The surface this antibody covers, on a DUF6894 domain-containing protein from Hyphomicrobiales, combines a helical face, neighboring strands and loops rich in charged side chains.

The target sequence: MPRYYFNIDDGRRLLRDEDGTEFATEEAMRADASRLLPEIARDEIRGEGTRELSLAVRDEAGRDVFAARLAFTAEGPAPSDPSG

The starting heavy and light variable domains: VH: EVQLQESGPSLVKPSQTLSLTCSVTGDSVSDNGWSWIRKFPGNKLEYMGYILVAGLKKYHPSLKSRISITRDTSKNQYYLQLNSVTTEDTATYYCASFRGVVWGAGTTVTVSS VL: DIVLTQSPATLSVTPGDSVSLSCRASQSVDDYLHWYQQKSHESPRLLIKYASTLESGIPSRFSGSGSGTDFTLSINSVETEDFGMYFCQQHDTESFTFGGGTKLEIK

Folding the sequences together gives this model.
């Protein structure tokens, strides 16, 4: 079965996947891959601001075969009716 | 409620492979990240490694050449294999959720001739 | 590899005392530092995550502070159930290193 490698960048650190994981189909790989960023990000996003995590998936030949991005923005209450 | 339970041998001979099982109830093993941690005699803790959703694994650098963490969704279990054990691998082994909120009770493994 | 140094190694106190436990990292871990309690014959229990966030279900007498390299766990008015080992753990690098622990014991 094809093996894929998942590399994650949270803007501070690069998490490299050295072992990889085998998947029966590319569809199965993509379904699982899109759940990985939320798992990593769960407590990284604390309070207001913008955070972005990115995922790059490579095959055994080192070719990029899938990518995903998780962006989070939280803002305090905006004035409904600004004066001026 | 998520619960974790370790199982496996309490005695392993040097040079053999230590194999432990963590049984997960109250969650699917494929829907969360899971880890193995051990406590040596003398109260020193070592984080051994983890497996996340999609199968992403990371191991402590000192164990990388002889550790394997895997999972089996059909049995709702994940596993530790530690090859070529020595007496210095004698410890209490814990399974835990990746974020450290849920822990098993631990299982003591002695490596001795 | 990051070394976490906890001090003191042992702290003897009377119930009702307020105490502070120190954890120093050999390099910055930002706020990626957690505190665990472990009593005899029990599993570790997460107390504080990300230096200062109290885990759900943990009594408010526990608090954490610090960032970078110097971190403190504070217990306001120690209760008898608080005696045991306390470990810090960094979550910034892949090794997820634990400190050597501080034993909190009854005087």
């Amino acid at each position: 079965m094809p093996r894929y490698y998942f590399n994650i960048d949270d803007g501070r650190r690069l998490l490299r996947d050295e072992d990889g994981t085998e998947f029966a189909t590319e569809e199965a790989m993509r379904a699982d891959a899109s759940r990985l960023l939320p798992e990593i990000a769960r407590d990284e996003i604390r309070g207001e601001g913008t955070r972005e995590l990115s995922l790059a998936v490579r095959d055994e030949a080192g070719r990029d075969v899938f990518a995903a991005r998780l962006a989070f923005t939280a803002e305090g209450p905006a004035p409904s009716d600004p004066s001026g | 409620e998520v619960q974790l339970q370790e199982s496996g041998p309490s005695l392993v001979k040097p040079s053999q492979t230590l194999s432990l099982t963590c049984s997960v109830t109250g969650d699917s093993v494929s829907d969360n990240g899971w880890s193995w941690i051990r406590k040596f005699p003398g109260n020193k803790l070592e984080y051994m490694g983890y497996i996340l959703v999609a199968g992403l694994k990371k191991y402590h650098p000192s164990l990388k050449s002889r550790i394997s963490i895997t999972r089996d969704t059909s049995k709702n279990q994940y596993y530790l294999q530690l090859n070529s054990v020595t007496t210095e691998d004698t410890a209490t082994y814990y399974c835990a959720s990746f974020r450290g909120v849920v822990w098993g009770a631990g299982t003591t493994v002695t490596v001795s001739s | 590899d990051i070394v976490l140094t906890q001090s003191p190694a042992t702290l003897s106190v009377t119930p009702g005392d307020s105490v502070s436990l120190s954890c120093r990292a050999s390099q910055s871990v930002d706020d990626y530092l957690h505190w665990y309690q472990q009593k005899s014959h029990e599993s570790p229990r997460l107390l504080i995550k990300y230096a200062s966030t109290l885990e759900s279900g943990i009594p408010s007498r526990f608090s954490g502070s610090g960032s970078g390299t110097d971190f403190t766990l504070s217990i306001n008015s120690v209760e008898t159930e608080d005696f045991g080992m306390y470990f810090c753990q960094q979550h910034d690098t892949e090794s997820f290193t634990f400190g050597g622990g501080t034993k909190l014991e009854i005087k």

Target leucines L15 and L36 and isoleucine I40 offer hydrophobic surface, while R12, R13, R35, R42 and R46 mingle with acids such as E39, D43 and E44. Antibody residues are marked heavy or light and numbered sequentially along each chain; unmarked residues belong to the target. All structures and binding effects here come from computation, not experiment. Each variant is compared with the reference, the best design so far, initially the starting antibody.

Which is predicted to bind more strongly, heavy R99S/light T53E or the reference? The reference, by far. Heavy R99, in CDR-H3, forms a salt bridge with D43 and hydrogen-bonds to the E39 backbone, while light T53 has no steady contact. Serine probably cannot reach as arginine does, but the variant has no reliable pose, and neither mutation can be blamed alone.

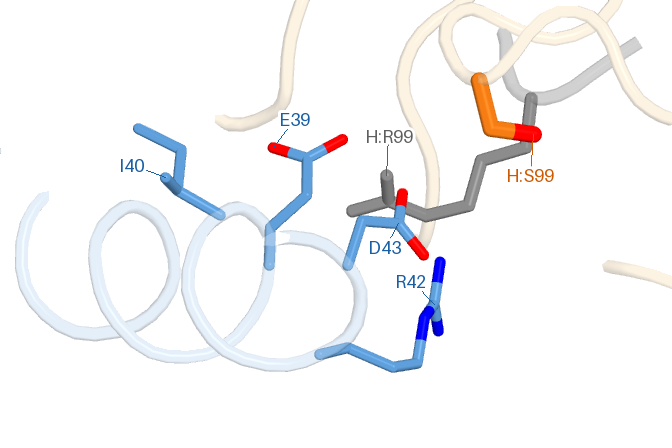
Heavy R99S near target E39, I40, R42 and D43, with the old side chain gray, the new one orange and target residues blue. In every panel, a dashed line is a polar contact in that particular model; only those that persist from model to model count as bonds in the text.

Would you call light D92N beneficial, detrimental or neutral? Detrimental, by prediction. This CDR-L3 aspartate pairs with R12, whereas asparagine merely grazes R13. The two are nearly the same size, so the lost charge is the likely cause.

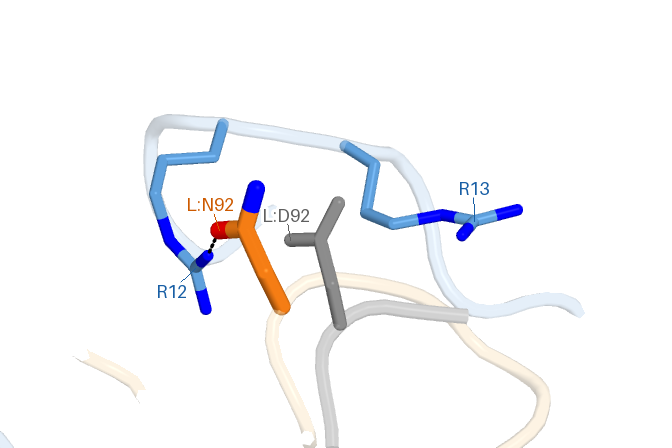
Light D92N beside target R12 and R13.

Does heavy F98M/light Y32S leave the antibody binding better or worse? Worse, in the model. Neither side chain at heavy 98 holds a contact. Light Y32, in CDR-L1, lies against R12 and E44 and hydrogen-bonds to E44; serine only brushes R12 and R46. Losing the ring plausibly matters, though it is not tested alone.

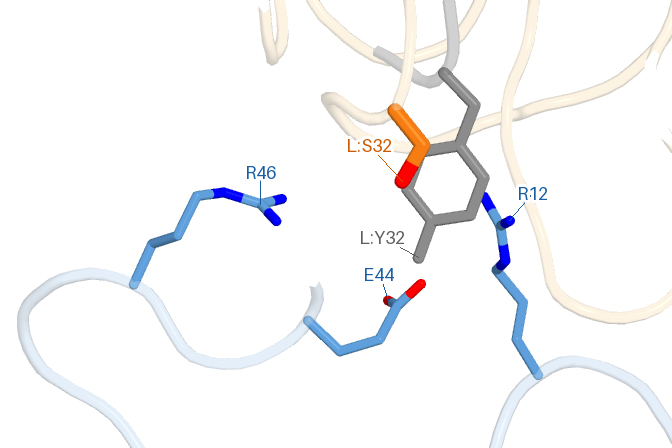
Light Y32S with target R12, E44 and R46.

How does heavy N32V rank against the reference? Their predicted binding looks equivalent. Asparagine and valine alike hardly reach E39 from this CDR-H1 position. Heavy R99 gains a salt bridge to E39, without evident benefit.

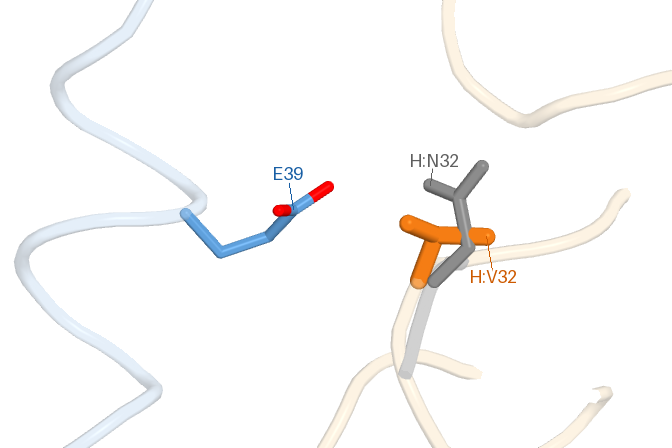
Heavy N32V near target E39.

Which label suits light S28L: beneficial, detrimental or neutral? Neutral, as computed. The CDR-L1 serine has no lasting contact and leucine only skims R13, probably burying too little surface to matter.

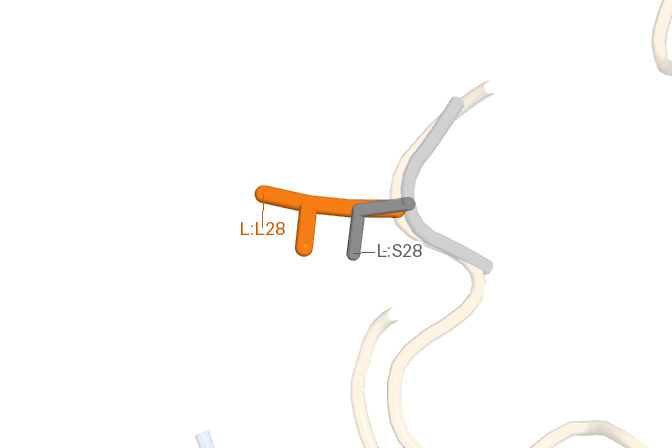
Light S28L, with no target residue close enough to draw.

Is binding better or worse with heavy N32R/R99S? It is predicted to be worse. The new arginine rests against R42, positive beside positive, while serine at heavy 99 gives up the D43 salt bridge and the bond to the E39 backbone. An arginine in CDR-H1 apparently does not replace the one removed from CDR-H3. The starting design remains the reference.

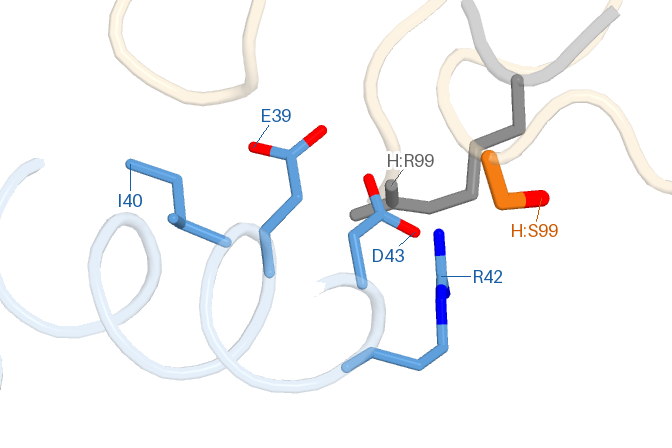
Heavy R99S with target E39, I40, R42 and D43.

Which should bind more strongly, the reference or heavy L56K/light Y32K? The prediction heavily favors the reference. Heavy L56, in CDR-H2, nestles against L15, D17 and L36, and light Y32 against R12 and E44. Lysines could be awkward beside those leucines and that arginine, but no dependable pose emerges to show it.

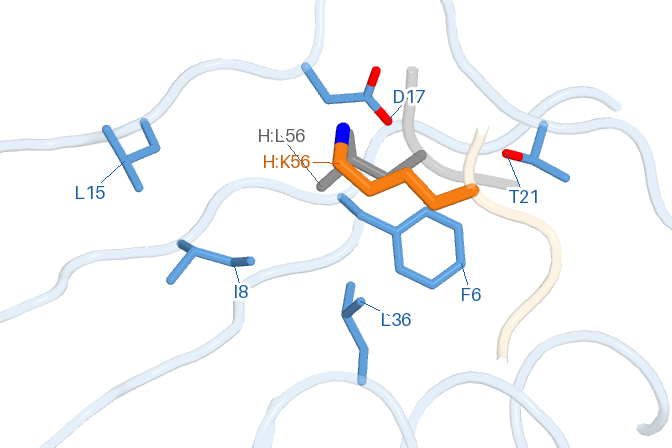
Heavy L56K amid target F6, I8, L15, D17, T21 and L36.

Is heavy L56A beneficial, detrimental or neutral? Strongly detrimental, the model says. Again the complex cannot be placed with confidence, this time after a single mutation. Alanine's methyl group presumably covers too little of the hydrophobic patch around L15 and L36.

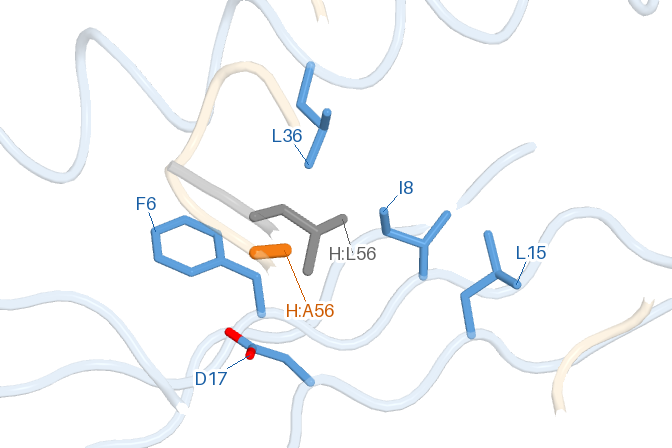
Heavy L56A facing target F6, I8, L15, D17 and L36.

Will heavy L56P/light T93I bind better or worse? Better, by prediction, and it becomes the reference. Proline trades leucine's contacts for packing on F6, and in CDR-L3 isoleucine lies along R13, where threonine had no stable partner. Hydrogen bonds from heavy G33 and heavy K58 disappear, while heavy R99 bridges to E39. Proline's nonpolar ring may supply packing and rigidity that alanine lacks, but the credit belongs to the pair.

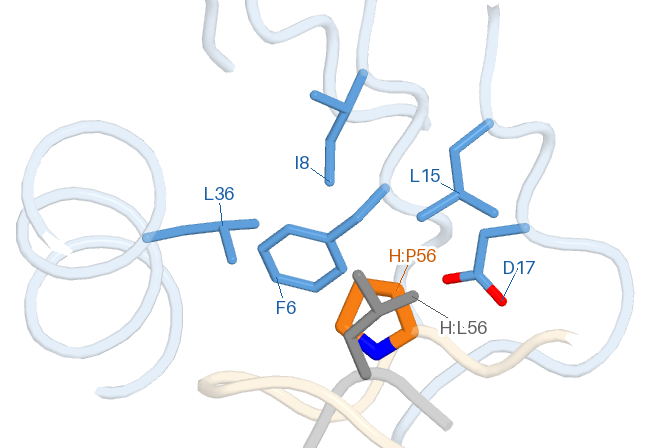
Heavy L56P with target F6, I8, L15, D17 and L36.

Where does heavy V101D rank against this new reference? The variant appears stronger in the model and is carried forward. Neither residue at this CDR-H3 position touches the target steadily, so direct contacts do not explain the gain. Elsewhere, heavy P56 reaches I8, light I93 reaches D10, and the light V29 backbone bonds to R12. Attraction to nearby R42 might contribute.

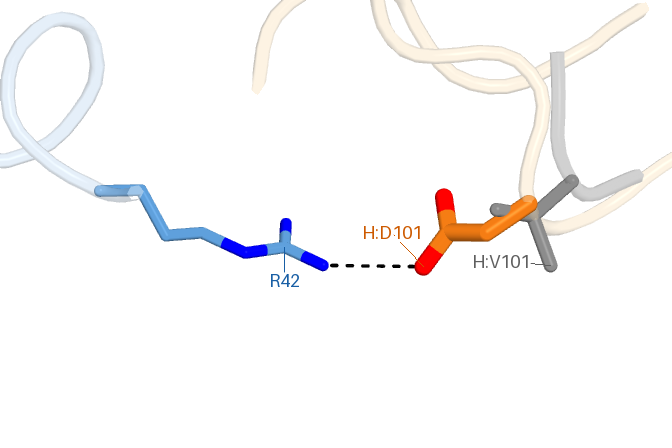
Heavy V101D near target R42.

How would you label light D92N in this background? Detrimental again, as predicted binding falls. The aspartate now bridges both R12 and R13; asparagine only leans on R13. Light D30 picks up a salt bridge to R13, apparently without making up the loss.

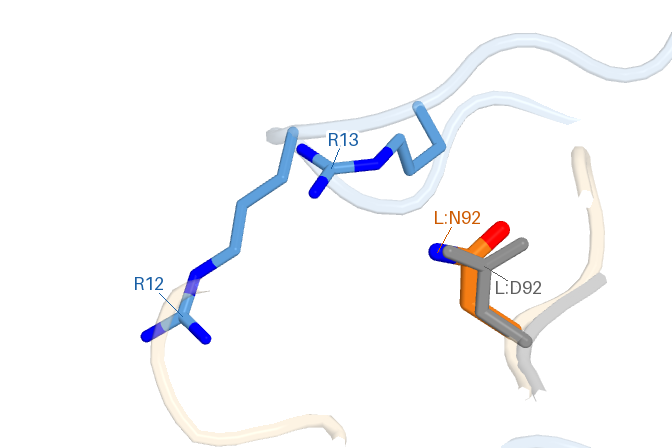
Light D92N next to target R12 and R13.

With heavy D31A, does the antibody hold the target more or less tightly than the reference does? Neither; the predictions are about equal. The CDR-H1 aspartate's salt bridge to R35 gives way to glancing contact with R35 and E39. Perhaps that pair gains little over its interactions with water. The reference keeps its aspartate.

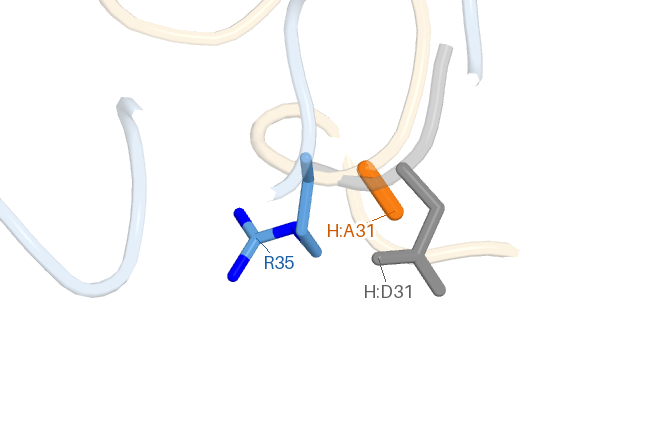
Heavy D31A beside target R35.

Which comes out stronger, heavy R99H/light F96T or the reference? The variant is predicted stronger and takes over as reference. Histidine keeps the bond to the E39 backbone and the packing on R42, while shedding arginine's salt bridges and its like charge beside R42. Light K49 now pairs with D43, though it too lies near R42. Light 96 has no steady contact either way. Eased repulsion at heavy 99 is plausible, but the mutations are not separated.

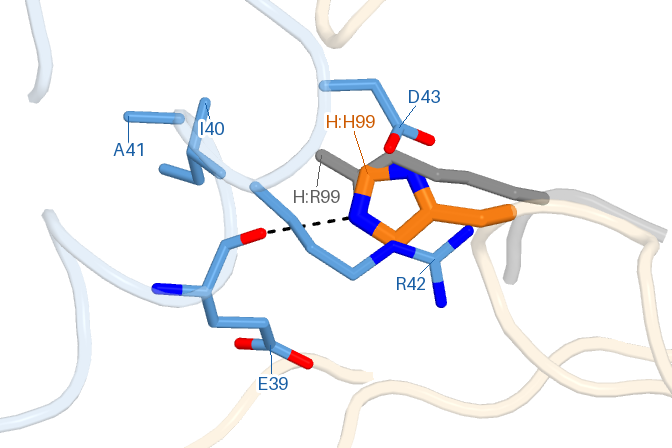
Heavy R99H along target E39, I40, A41, R42 and D43.

Beneficial, detrimental or neutral: what is light D92L? Detrimental, according to the model. Leucine forfeits the salt bridges to R12 and R13 and scarcely meets D10 and R12. As with asparagine, the arginines seem to miss their negative partner.

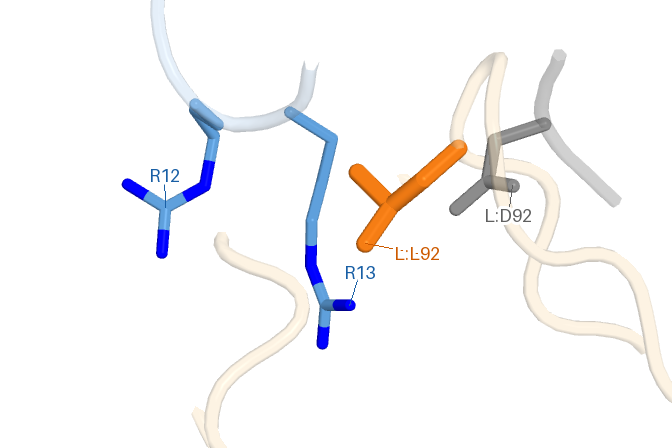
Light D92L with target R12 and R13.

Is heavy D31Y/G55E better or worse at binding? Worse, as computed. Tyrosine replaces the R35 salt bridge with packing, and glutamate presses on T21, which glycine hardly touched. The backbone hydrogen bonds from heavy S30 to R35 and heavy A54 to T21 both vanish. Since alanine is tolerated at heavy 31, added bulk or lost glycine flexibility seems likelier to blame than the missing salt bridge.

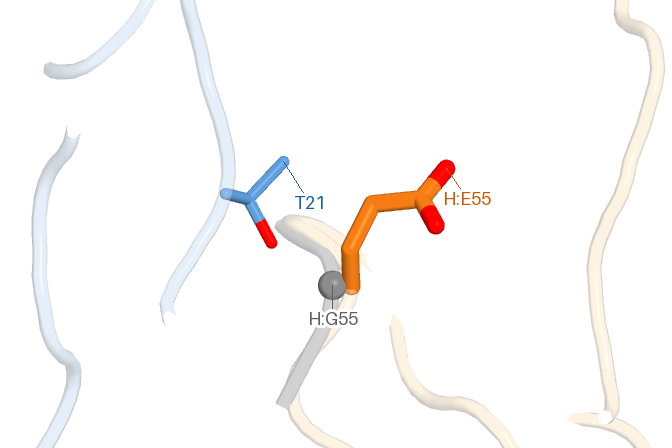
Heavy G55E beside target T21.

How do you rank heavy A54L/light D30Q against the reference? The reference is predicted to bind far more strongly. Heavy A54, in CDR-H2, sits against F6 and D32; leucine extends this to F23, A33 and L36. Glutamine reduces the light D30 salt bridge with R12 to a hydrogen bond. Crowding, lost charge or both may outweigh the extra packing.

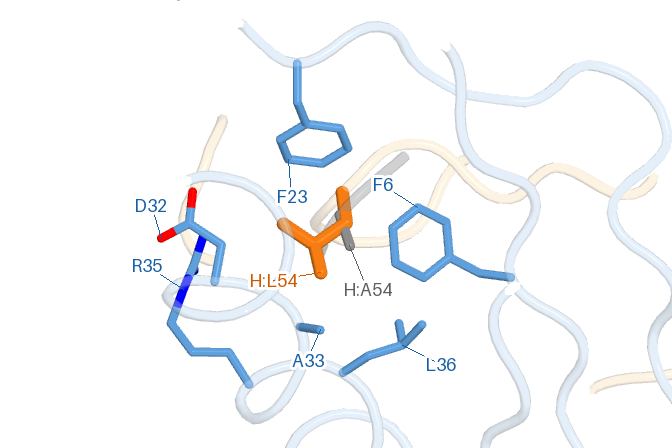
Heavy A54L among target F6, F23, D32, A33, R35 and L36.

What label does heavy D101V/light Y32R earn? Detrimental, in the prediction. Heavy D101 by now forms a salt bridge with R42, which valine loses. Arginine at light 32 pairs with E44 but brings positive charge close to R12, R46 and R51, where tyrosine hydrogen-bonded to both E44 and R51. Either mutation could contribute.

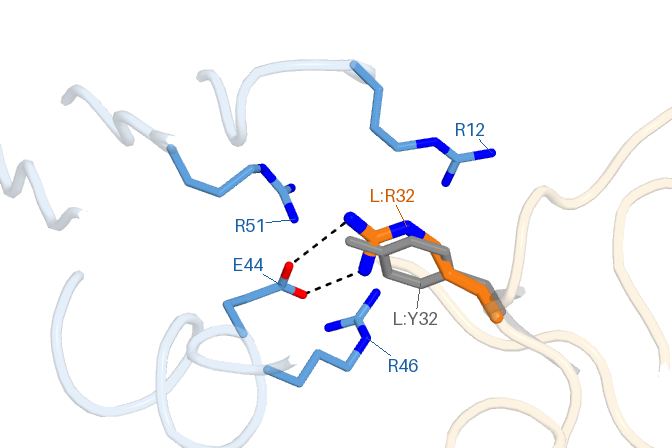
Light Y32R with target R12, E44, R46 and R51.

Does heavy D31Q/A54V bind the target better or worse than the reference? Worse, by the model's account. Glutamine rests on R35 without a salt bridge, and heavy S30 loses its hydrogen bond there. Valine adds contact with F23 and L36. Both variants that enlarge heavy A54 fare poorly, suggesting a tight space, although each carries another mutation.

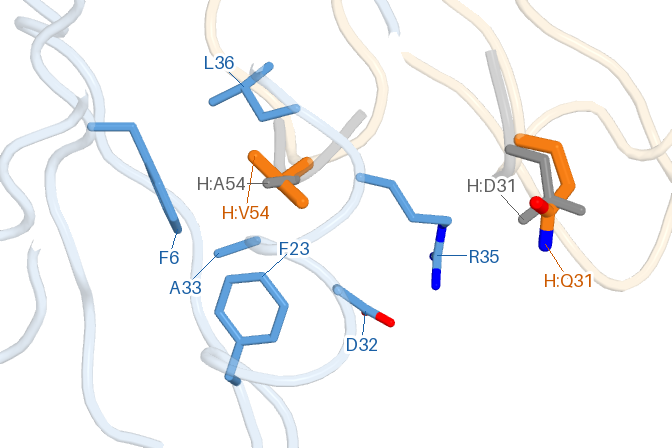
Heavy A54V and heavy D31Q with target F6, F23, D32, A33, R35 and L36.

The best design overall carries heavy L56P/R99H/V101D and light T93I/F96T. Its modelled interface is confident, and it is predicted to bind far better than the start.

Its sequence: VH: EVQLQESGPSLVKPSQTLSLTCSVTGDSVSDNGWSWIRKFPGNKLEYMGYILVAGPKKYHPSLKSRISITRDTSKNQYYLQLNSVTTEDTATYYCASFHGDVWGAGTTVTVSS VL: DIVLTQSPATLSVTPGDSVSLSCRASQSVDDYLHWYQQKSHESPRLLIKYASTLESGIPSRFSGSGSGTDFTLSINSVETEDFGMYFCQQHDIESTTFGGGTKLEIK

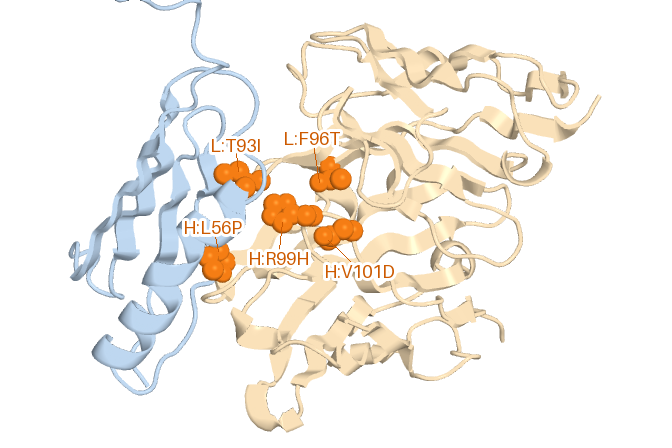
The final complex, with the target pale blue, the antibody pale orange and the changed side chains as orange spheres.

What does this target want from a binder? The predictions favor nonpolar, closely fitting side chains in CDR-H2: heavy L52 on L36 and I40, a small alanine at heavy 54, and proline at heavy 56 against F6 and L36. That proline arrived together with light I93, which ends up packed against R13, L14, L15 and I40.

Around the target's arginines they favor acids, most clearly light D92 facing R12 and R13, along with heavy D101 near R42 and probably light D30 near R12. The salt bridge from heavy D31 to R35 seems dispensable. Tyrosine suits light 32, where it both packs and hydrogen-bonds, and histidine at heavy 99, introduced with light T96, holds the E39 backbone with little charge.

They argue against neutralizing light 92 or trimming heavy 56 to alanine. Less certainly, since these mutations came in pairs, they discourage serine at heavy 99, a tiny or positive side chain at light 32, and added bulk at heavy 54 or 55.